# Minibinder design against a Streptomyces SnoaL-like domain protein

The target is the SnoaL-like domain-containing protein from Streptomyces.

Target sequence: MSDPCVSRSESSYRDVQEAAFRRVCDAMGSHDLDALVSVYTEDVHFVDKTLRWDLHGRDELRDHFGLWFAATSRLGMSALDRVHAAGRAAFLWRTFGTVLSGQRFDVPGTSLFTFTAAGQISHETVQWNLADLPDQAARDMGLRPAAASELFVAPVANGRGTEAARLVERHRARRKGIPEHHQG

Starting minibinder: SRAREVLDIARRLLDREADRPGSLPAVRFIGYVVNKLALPYLGATPEEERETRRMIDDAIERARRQ

Predicted complex (target, then binder):
């Protein structure tokens, strides 16, 4: 007789991992910090490879997401694709919304998760591409858009802007092997 | 107030990040979110804006030294 706490191997961990990701997305959409951190273990390790963030524990995670909750009037996250394995999953996602000025954003990214047996997230590594930020935001941070936007094309809601179109065209030209013109 | 809440969050984040090796991108990102995305729309007082700039500038300087 099967243990009711251990269902079919693939279905069991897939369903658990999907539920955890859905809870993260729901918490982001409702600006609910308590719900968000409850999906993670007390000693979670959260790493953003793009910004070189290295957060330990729920308190640091709360401050990280709390800043974003305070800076947005709308926030959402949804899966674009996923790969599941026992205890691990990769999600391709978009984080989107509206900042307090009314400007919209839509930034794709990837997370690699590690789960406990109880289905909580014990580790998350996030990657995304700085070239997916609007040029103005990149300049305001003192950063240059990276040429390595090939993993994620940065479509821009609201019909903005010549620079986003240029990034898309450079990405497409590289895939075709056509020489690029990117001298400053 | 909402502006004070953002300052408190930012202070905690910057206190953790500014002295960590390799933290400059994170510190600059925190500064961008606070200075460009949040405080201008939360009714921050001139004193709060000055406090914020000092805090972020100090954090950037510390992060550059790491």
């Amino acid at each position: 007789m099967s243990d009711p706490c251990v269902s079919r191997s693939e279905s069991s961990y897939r369903d658990v991992q999907e539920a955890a990701f859905r809870r993260v997305c729901d918490a982001m959409g409702s600006h609910d910090l308590d719900a968000l951190v409850s999906v993670y273990t007390e000693d979670v390790h959260f790493v953003d490879k793009t910004l070189r963030w290295d957060l330990h524990g729920r308190d640091e995670l709360r401050d990280h997401f709390g800043l974003w909750f305070a800076a947005t009037s709308r926030l959402g996250m949804s899966a674009l694709d996923r790969v599941h394995a026992a205890g691990r999953a990769a999600f391709l996602w978009r984080t989107f919304g509206t900042v307090l000025s009314g400007q919209r954003f839509d930034v794709p990214g990837t997370s690699l998760f590690t789960f406990t047996a109880a289905g909580q997230i014990s580790h998350e590594t996030v990657q995304w591409n700085l070239a997916d930020l609007p040029d103005q935001a990149a300049r305001d941070m003192g950063l240059r858009p990276a040429a390595a936007s090939e993993l994620f094309v940065a479509p821009v809601a609201n019909g903005r802007g010549t620079e986003a179109a240029r990034l898309v065209e450079r990405h497409r030209a590289r895939r075709k092997g056509i020489p690029e013109h990117h001298q400053g | 107030s909402r502006a004070r809440e953002v300052l408190d969050i930012a202070r905690r984040l910057l206190d953790r990040e500014a002295d960590r090796p390799g933290s400059l991108p994170a510190v600059r990102f925190i500064g961008y979110v606070v200075n460009k995305l949040a405080l201008p729309y939360l009714g921050a007082t001139p004193e709060e804006e000055r406090e914020t700039r000092r805090m972020i500038d100090d954090a950037i300087e510390r992060a550059r030294r790491q």

Every structure and every outcome below was computed, not measured, so each statement about binding is a model's prediction, and whether any of these designs really binds is unknown.

## L13->F and R16->M

Both mutations fell on the binder's first helix. In the starting design, the first baseline, L13 rested against D63 and L67 of the target. R16 lay along the target's E60 and formed a salt bridge with D63.

The candidate was predicted to bind far more weakly, and the baseline stayed. The model could not settle on a reliable placement for it, so there are no new contacts to read. One plausible factor is charge: methionine cannot replace arginine's salt bridge to an acid. The larger ring at 13 changed at the same time, so the blame cannot be divided.

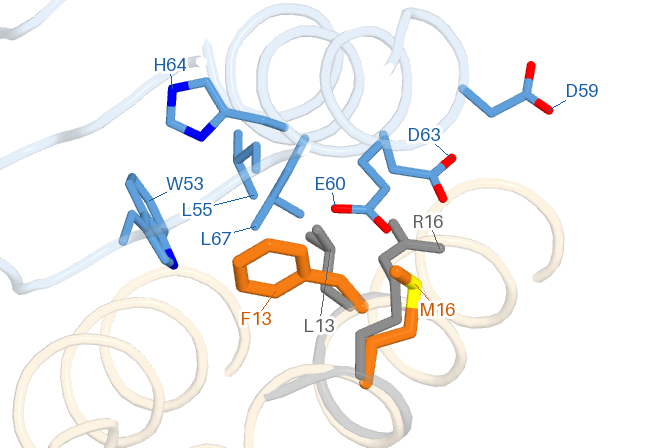
Close-up of L13->F and R16->M laid onto the earlier design's pose, with old side chains gray, new ones orange and the target's W53, L55, D59, E60, D63, H64 and L67 blue. The close-ups each come from a single predicted structure, whose polar contacts are dashed; the description keeps to bonds found in a majority of the models.

## I30->F and L42->E

I30, on the binder's second helix, sat against the target's W53 and L67. L42, in the loop that follows, touched L100 of the target.

This candidate, too, was predicted to bind much more weakly than the baseline, which was kept. Its docked position was too uncertain to interpret. Glutamate would put a charge where leucine had met another leucine, a likely penalty, but the effect of the bulkier F30 cannot be separated from it.

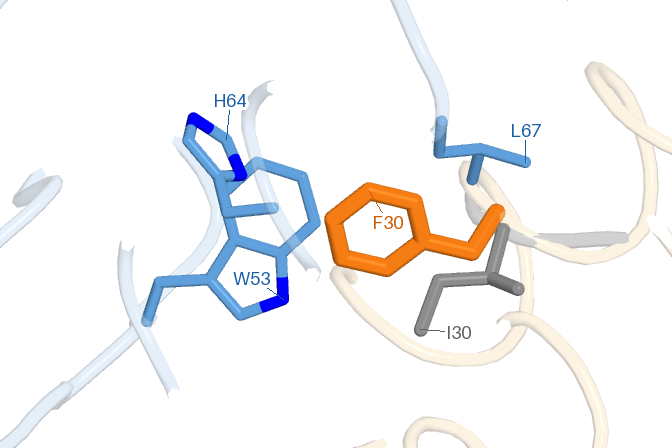
Close-up of I30->F laid onto the earlier design's pose, with the target's W53, H64 and L67.

## L13->A and E49->R

Position 13 came up again, still a leucine against the target's D63 and L67. E49, on the binder's third helix, had no lasting contact with the target.

With these two mutations the design was predicted to bind more tightly, and it became the new baseline. The contacts do not explain why. A13 made no steady contact, R49 made none either, and the binder's K36 lost its contact with the target's D140. Alanine's small size may have eased the fit of the first helix, but that is an inference, and the charge reversal at 49 could also have contributed.

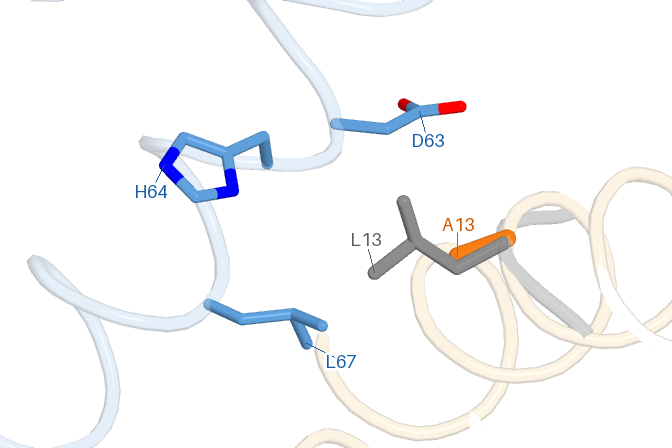
Close-up of L13->A, with the target's D63, H64 and L67.

## E17->D and Y41->F

E17, on the first helix, came only marginally near the target's W53, D54 and L55. Y41, in the loop after the second helix, lay against the target's L100 and S101.

The prediction again moved toward tighter binding, and both mutations were carried forward. D17 now hydrogen-bonded to the target's H64, while F41 kept the contacts of the tyrosine. Elsewhere, the binder's R20 gained contact with D54 and L37 with A71, while A26 and I30 drew away from W53. The new polar partner for H64 is a reasonable explanation for the gain, though the loss of tyrosine's hydroxyl was not tested separately.

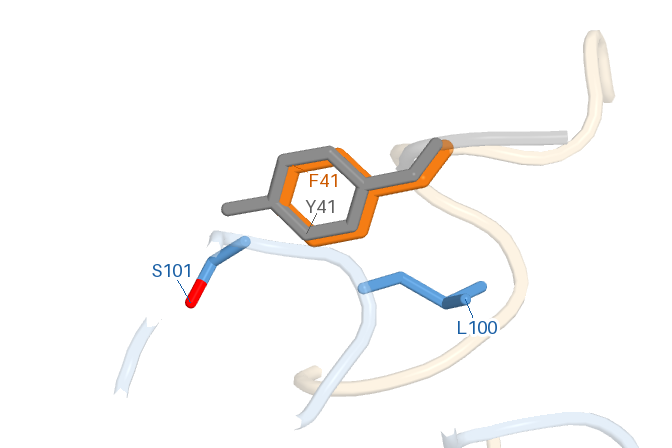
Close-up of Y41->F, with the target's L100 and S101.

## K36->D and F41->L

In this baseline K36, on the second helix, was again placed against the target's D140. F41 covered L100 and S101.

The candidate was predicted to bind far more weakly, and the baseline did not change. No dependable pose emerged. An aspartate at 36 would bring a negative charge toward the acidic D140, which probably hurt. F41->L also removed an aromatic ring, so the loss cannot be assigned to either mutation alone.

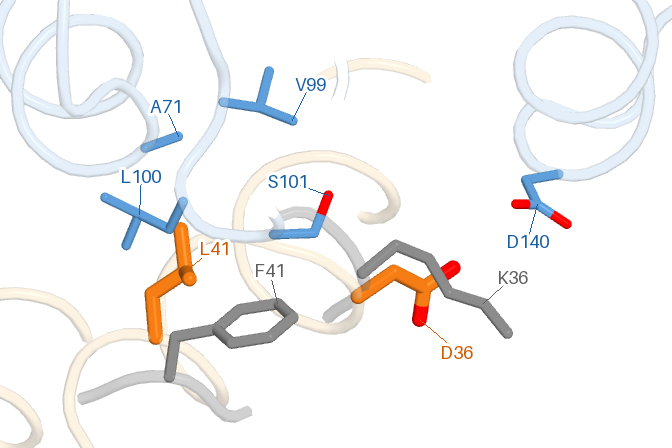
Close-up of F41->L and K36->D laid onto the earlier design's pose, with the target's A71, V99, L100, S101 and D140.

## R2->Q and D17->N

R2, near the start of the first helix, touched the target's A70. D17 held its hydrogen bond to H64.

Predicted binding was weaker, and the baseline stood. Neither Q2 nor N17 kept a steady contact with the target. The binder's A26 and I30 regained W53, but R20 lost D54. Asparagine is polar but uncharged, so the loss of aspartate's negative charge beside H64 may have mattered; the lost contact at R2 is an equally open possibility.

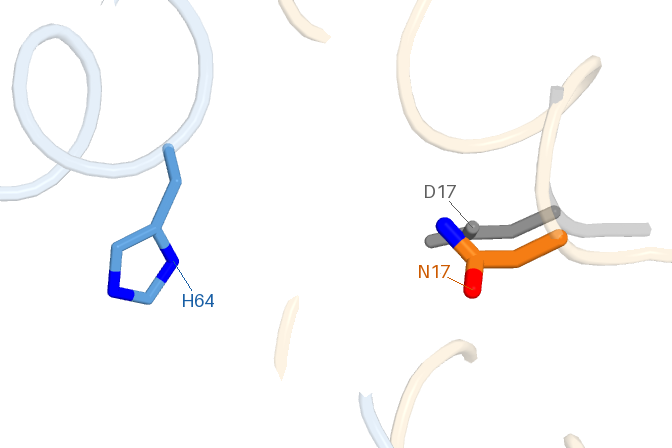
Close-up of D17->N, with the target's H64.

## A13->S and P25->Y

A13 came only loosely near the target's H64 and L67. P25, at the start of the second helix, rested on L51 and R52.

This pair was also predicted to bind more weakly than the baseline, which was retained. S13 remained at the margin, now near D63 and L67. Y25 kept L51 and reached L143, but no longer touched R52. The binder's R16 gained a salt bridge with E60 and A26 regained W53, yet D17 lost its hydrogen bond to H64. That loss may outweigh the gains, though the contacts do not settle it.

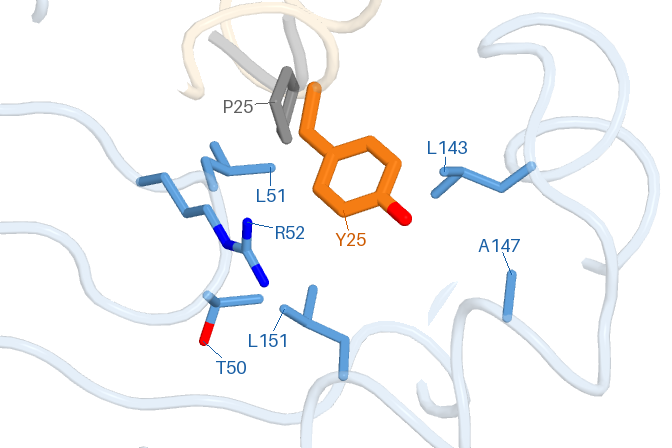
Close-up of P25->Y, with the target's T50, L51, R52, L143, A147 and L151.

## R28->A and L37->V

Both positions are on the second helix. R28 lay against the target's M141 and G142; L37 reached W68, A71 and V99.

A large drop in predicted binding followed, and neither mutation was adopted. A28 gave up both of its predecessor's contacts and touched F152 instead. V37 kept only A71. Two shorter side chains covering less of the target is the simplest reading, without showing which cost more.

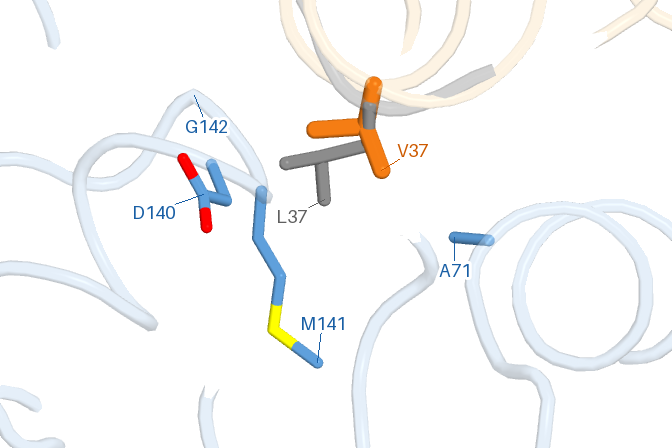
Close-up of L37->V, with the old binder laid onto the new pose and the target's A71, D140, M141 and G142.

## I9->M and A26->W

I9, on the first helix, packed against the target's D63 and L67. A26, near the start of the second, shared a backbone-to-backbone hydrogen bond with L51.

This candidate was predicted to bind more tightly, and it replaced the baseline. M9 kept its predecessor's contacts and added G66. W26 spread across L51, W53, H64, L67 and W68 as the whole pose shifted. P21 gained a hydrogen bond from its backbone to R52, and F29 moved from L51 toward L67 and A71, while R2 lost A70 and P25 lost R52. The broad aromatic surface of W26 probably helped, although M9 arrived with it.

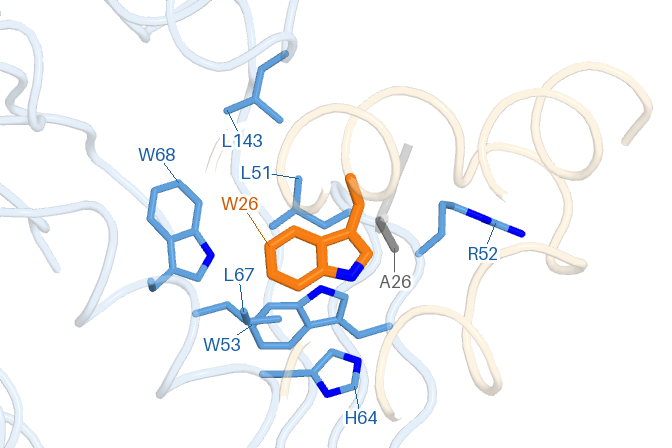
Close-up of A26->W, with the target's L51, R52, W53, H64, L67, W68 and L143.

## R20->A and K36->R

R20, in the loop after the first helix, hydrogen-bonded to the backbone of the target's R52 and formed a salt bridge with D54, while its positive charge also sat close to that of R52. K36 now had no steady contact.

Predicted binding was essentially unchanged, so the baseline was kept. A20 only skimmed R52, and R36 found no lasting partner. R20's attraction to D54 may have been partly offset by repulsion from R52, which would make its loss cheap.

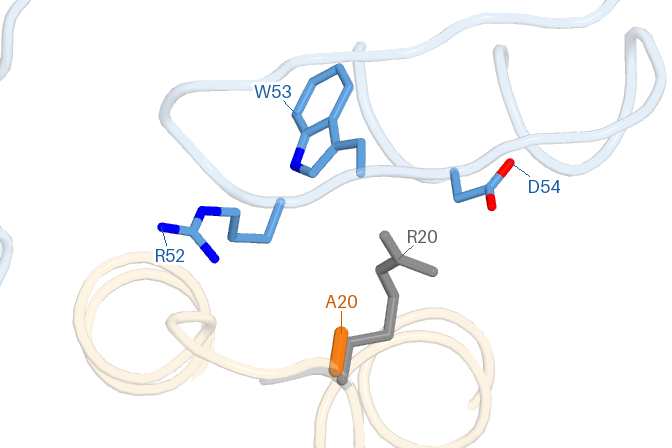
Close-up of R20->A, with the target's R52, W53 and D54.

## A13->V and R16->D

A13 was still at the edge of H64 and L67. R16 lay along the target's E60.

Predicted binding fell sharply, and the baseline remained in place. The model gave no trustworthy pose. Reversing the charge at 16 would set an acid near the target's E60 and D63, a likely source of repulsion, but the bulkier V13 may have added to the problem.

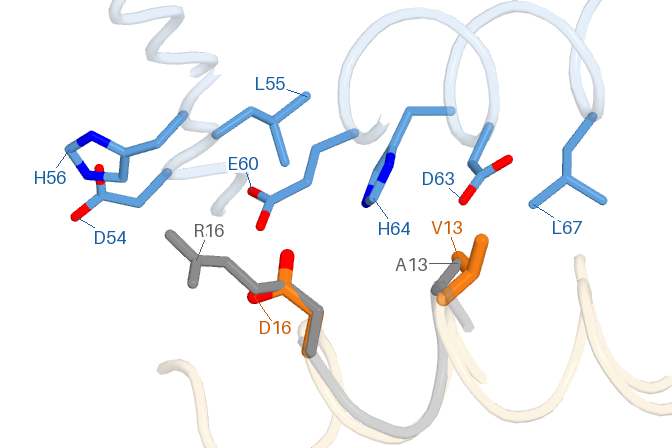
Close-up of R16->D and A13->V laid onto the earlier design's pose, with the target's D54, L55, H56, E60, D63, H64 and L67.

## M9->L and W26->S

M9 touched the target's D63, G66 and L67, and W26 covered L51, W53, H64, L67 and W68.

The candidate was predicted to bind more weakly, leaving the baseline as it was. L9 preserved all of M9's contacts. S26 kept only a backbone-to-backbone hydrogen bond with L51, and the pose shifted, costing P21 its hydrogen bond to R52. The lost aromatic surface at 26 is therefore the likelier cause, though not an isolated one.

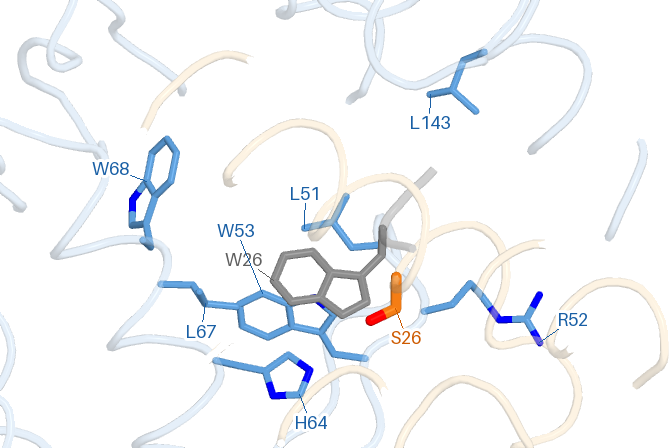
Close-up of W26->S, with the target's L51, R52, W53, H64, L67, W68 and L143.

## R12->V and W26->M

R12, on the first helix, packed against the target's D63 and formed a salt bridge with it. W26 still held its broad patch.

Much weaker binding was predicted, and the baseline carried on. No pose was reliable enough to describe. Valine cannot pair with D63's charge, and methionine lacks tryptophan's ring; either change could account for the drop.

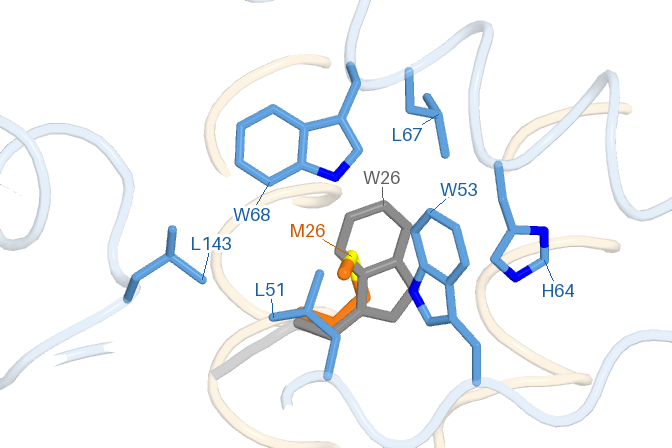
Close-up of W26->M laid onto the earlier design's pose, with the target's L51, W53, H64, L67, W68 and L143.

## A10->F and L37->V

A10, on the first helix, came only slightly near the target's L67. L37 packed against A70, A71 and L100.

The candidate was predicted to bind far more weakly, so neither mutation was kept. Its placement was again unresolved. A large ring at 10 may not have fitted, while valine at 37 offers less greasy surface than leucine; the two effects remain entangled.

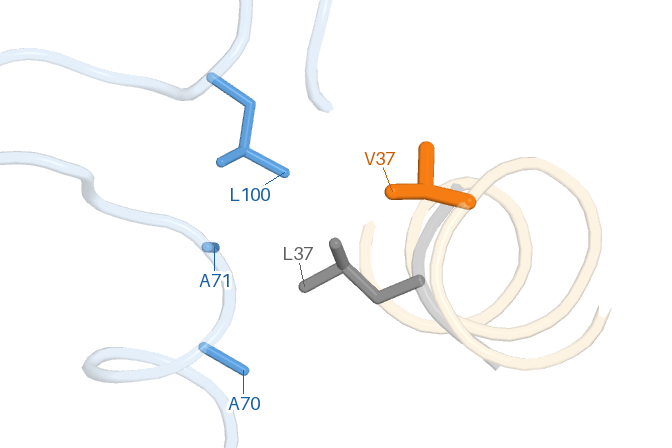
Close-up of L37->V laid onto the earlier design's pose, with the target's A70, A71 and L100.

## A13->L and Y32->F

A13 lay at the margin of H64 and L67. Y32, on the second helix, packed against D140 and M141.

Predicted binding was far weaker, and the baseline held. L13 gained firm contacts with D63, H64 and L67, and F32 kept both of tyrosine's. But the pose shifted, and D17 lost H64, R20 lost D54 and P21 lost its hydrogen bond to R52. The larger L13 may have displaced the first helix, though the missing hydroxyl at 32 cannot be excluded.

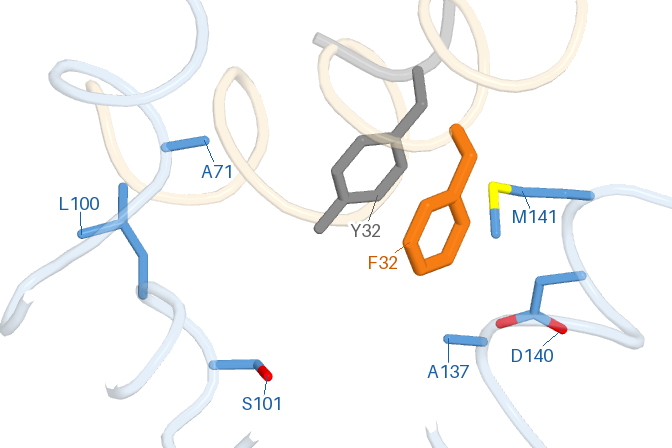
Close-up of Y32->F, with the target's A71, L100, S101, A137, D140 and M141.

## Final design

The best design was the baseline set by I9->M and A26->W, which also carried L13->A, E49->R, E17->D and Y41->F. It was predicted to bind far more tightly than the starting design.

Final sequence: SRAREVLDMARRALDRDADRPGSLPWVRFIGYVVNKLALPFLGATPEERRETRRMIDDAIERARRQ

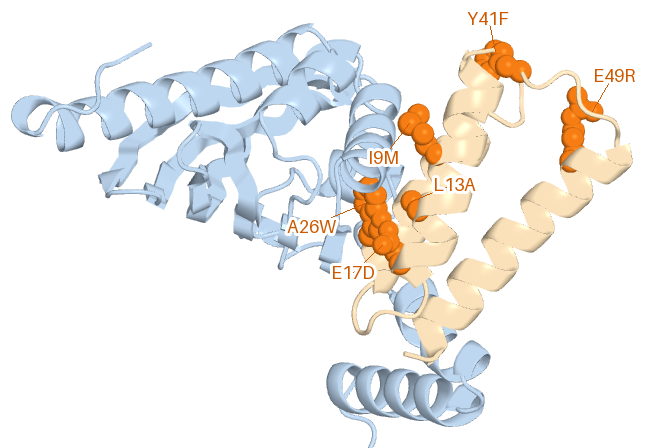
The whole final complex, with the target pale blue, the binder pale orange and the side chains that differ from the start shown as orange spheres.

## What this target wants from a binder

The predictions favor a first helix that meets the target's acidic stretch, E60 and D63, with positive charge. R12 and R16 filled that role, and every candidate that removed either charge was predicted to do much worse, always alongside a second mutation. One turn away, D17 suits H64; asparagine there lost the contact. Position 13 is best kept small: alanine was in every improved design, while serine, valine, leucine and phenylalanine all appeared in weaker ones, even when leucine made more contacts.

On the second helix, the predictions favor a broad aromatic side chain at 26, over L51, W53, H64, L67 and W68. Serine and methionine were poorer company there. Leucine at 37 looks worth keeping against A70, A71 and L100, since both candidates with valine fell far behind. R28, which in the final model also pairs with the target's E150, and Y32, beside D140 and M141, are sensible to preserve, on thinner evidence.

R20 seems open to change. An acid at 36, near D140, is best avoided, as is a charge at 42, near L100. Because mutations came in pairs, these are leanings rather than rules, and single mutations would be the way to test them.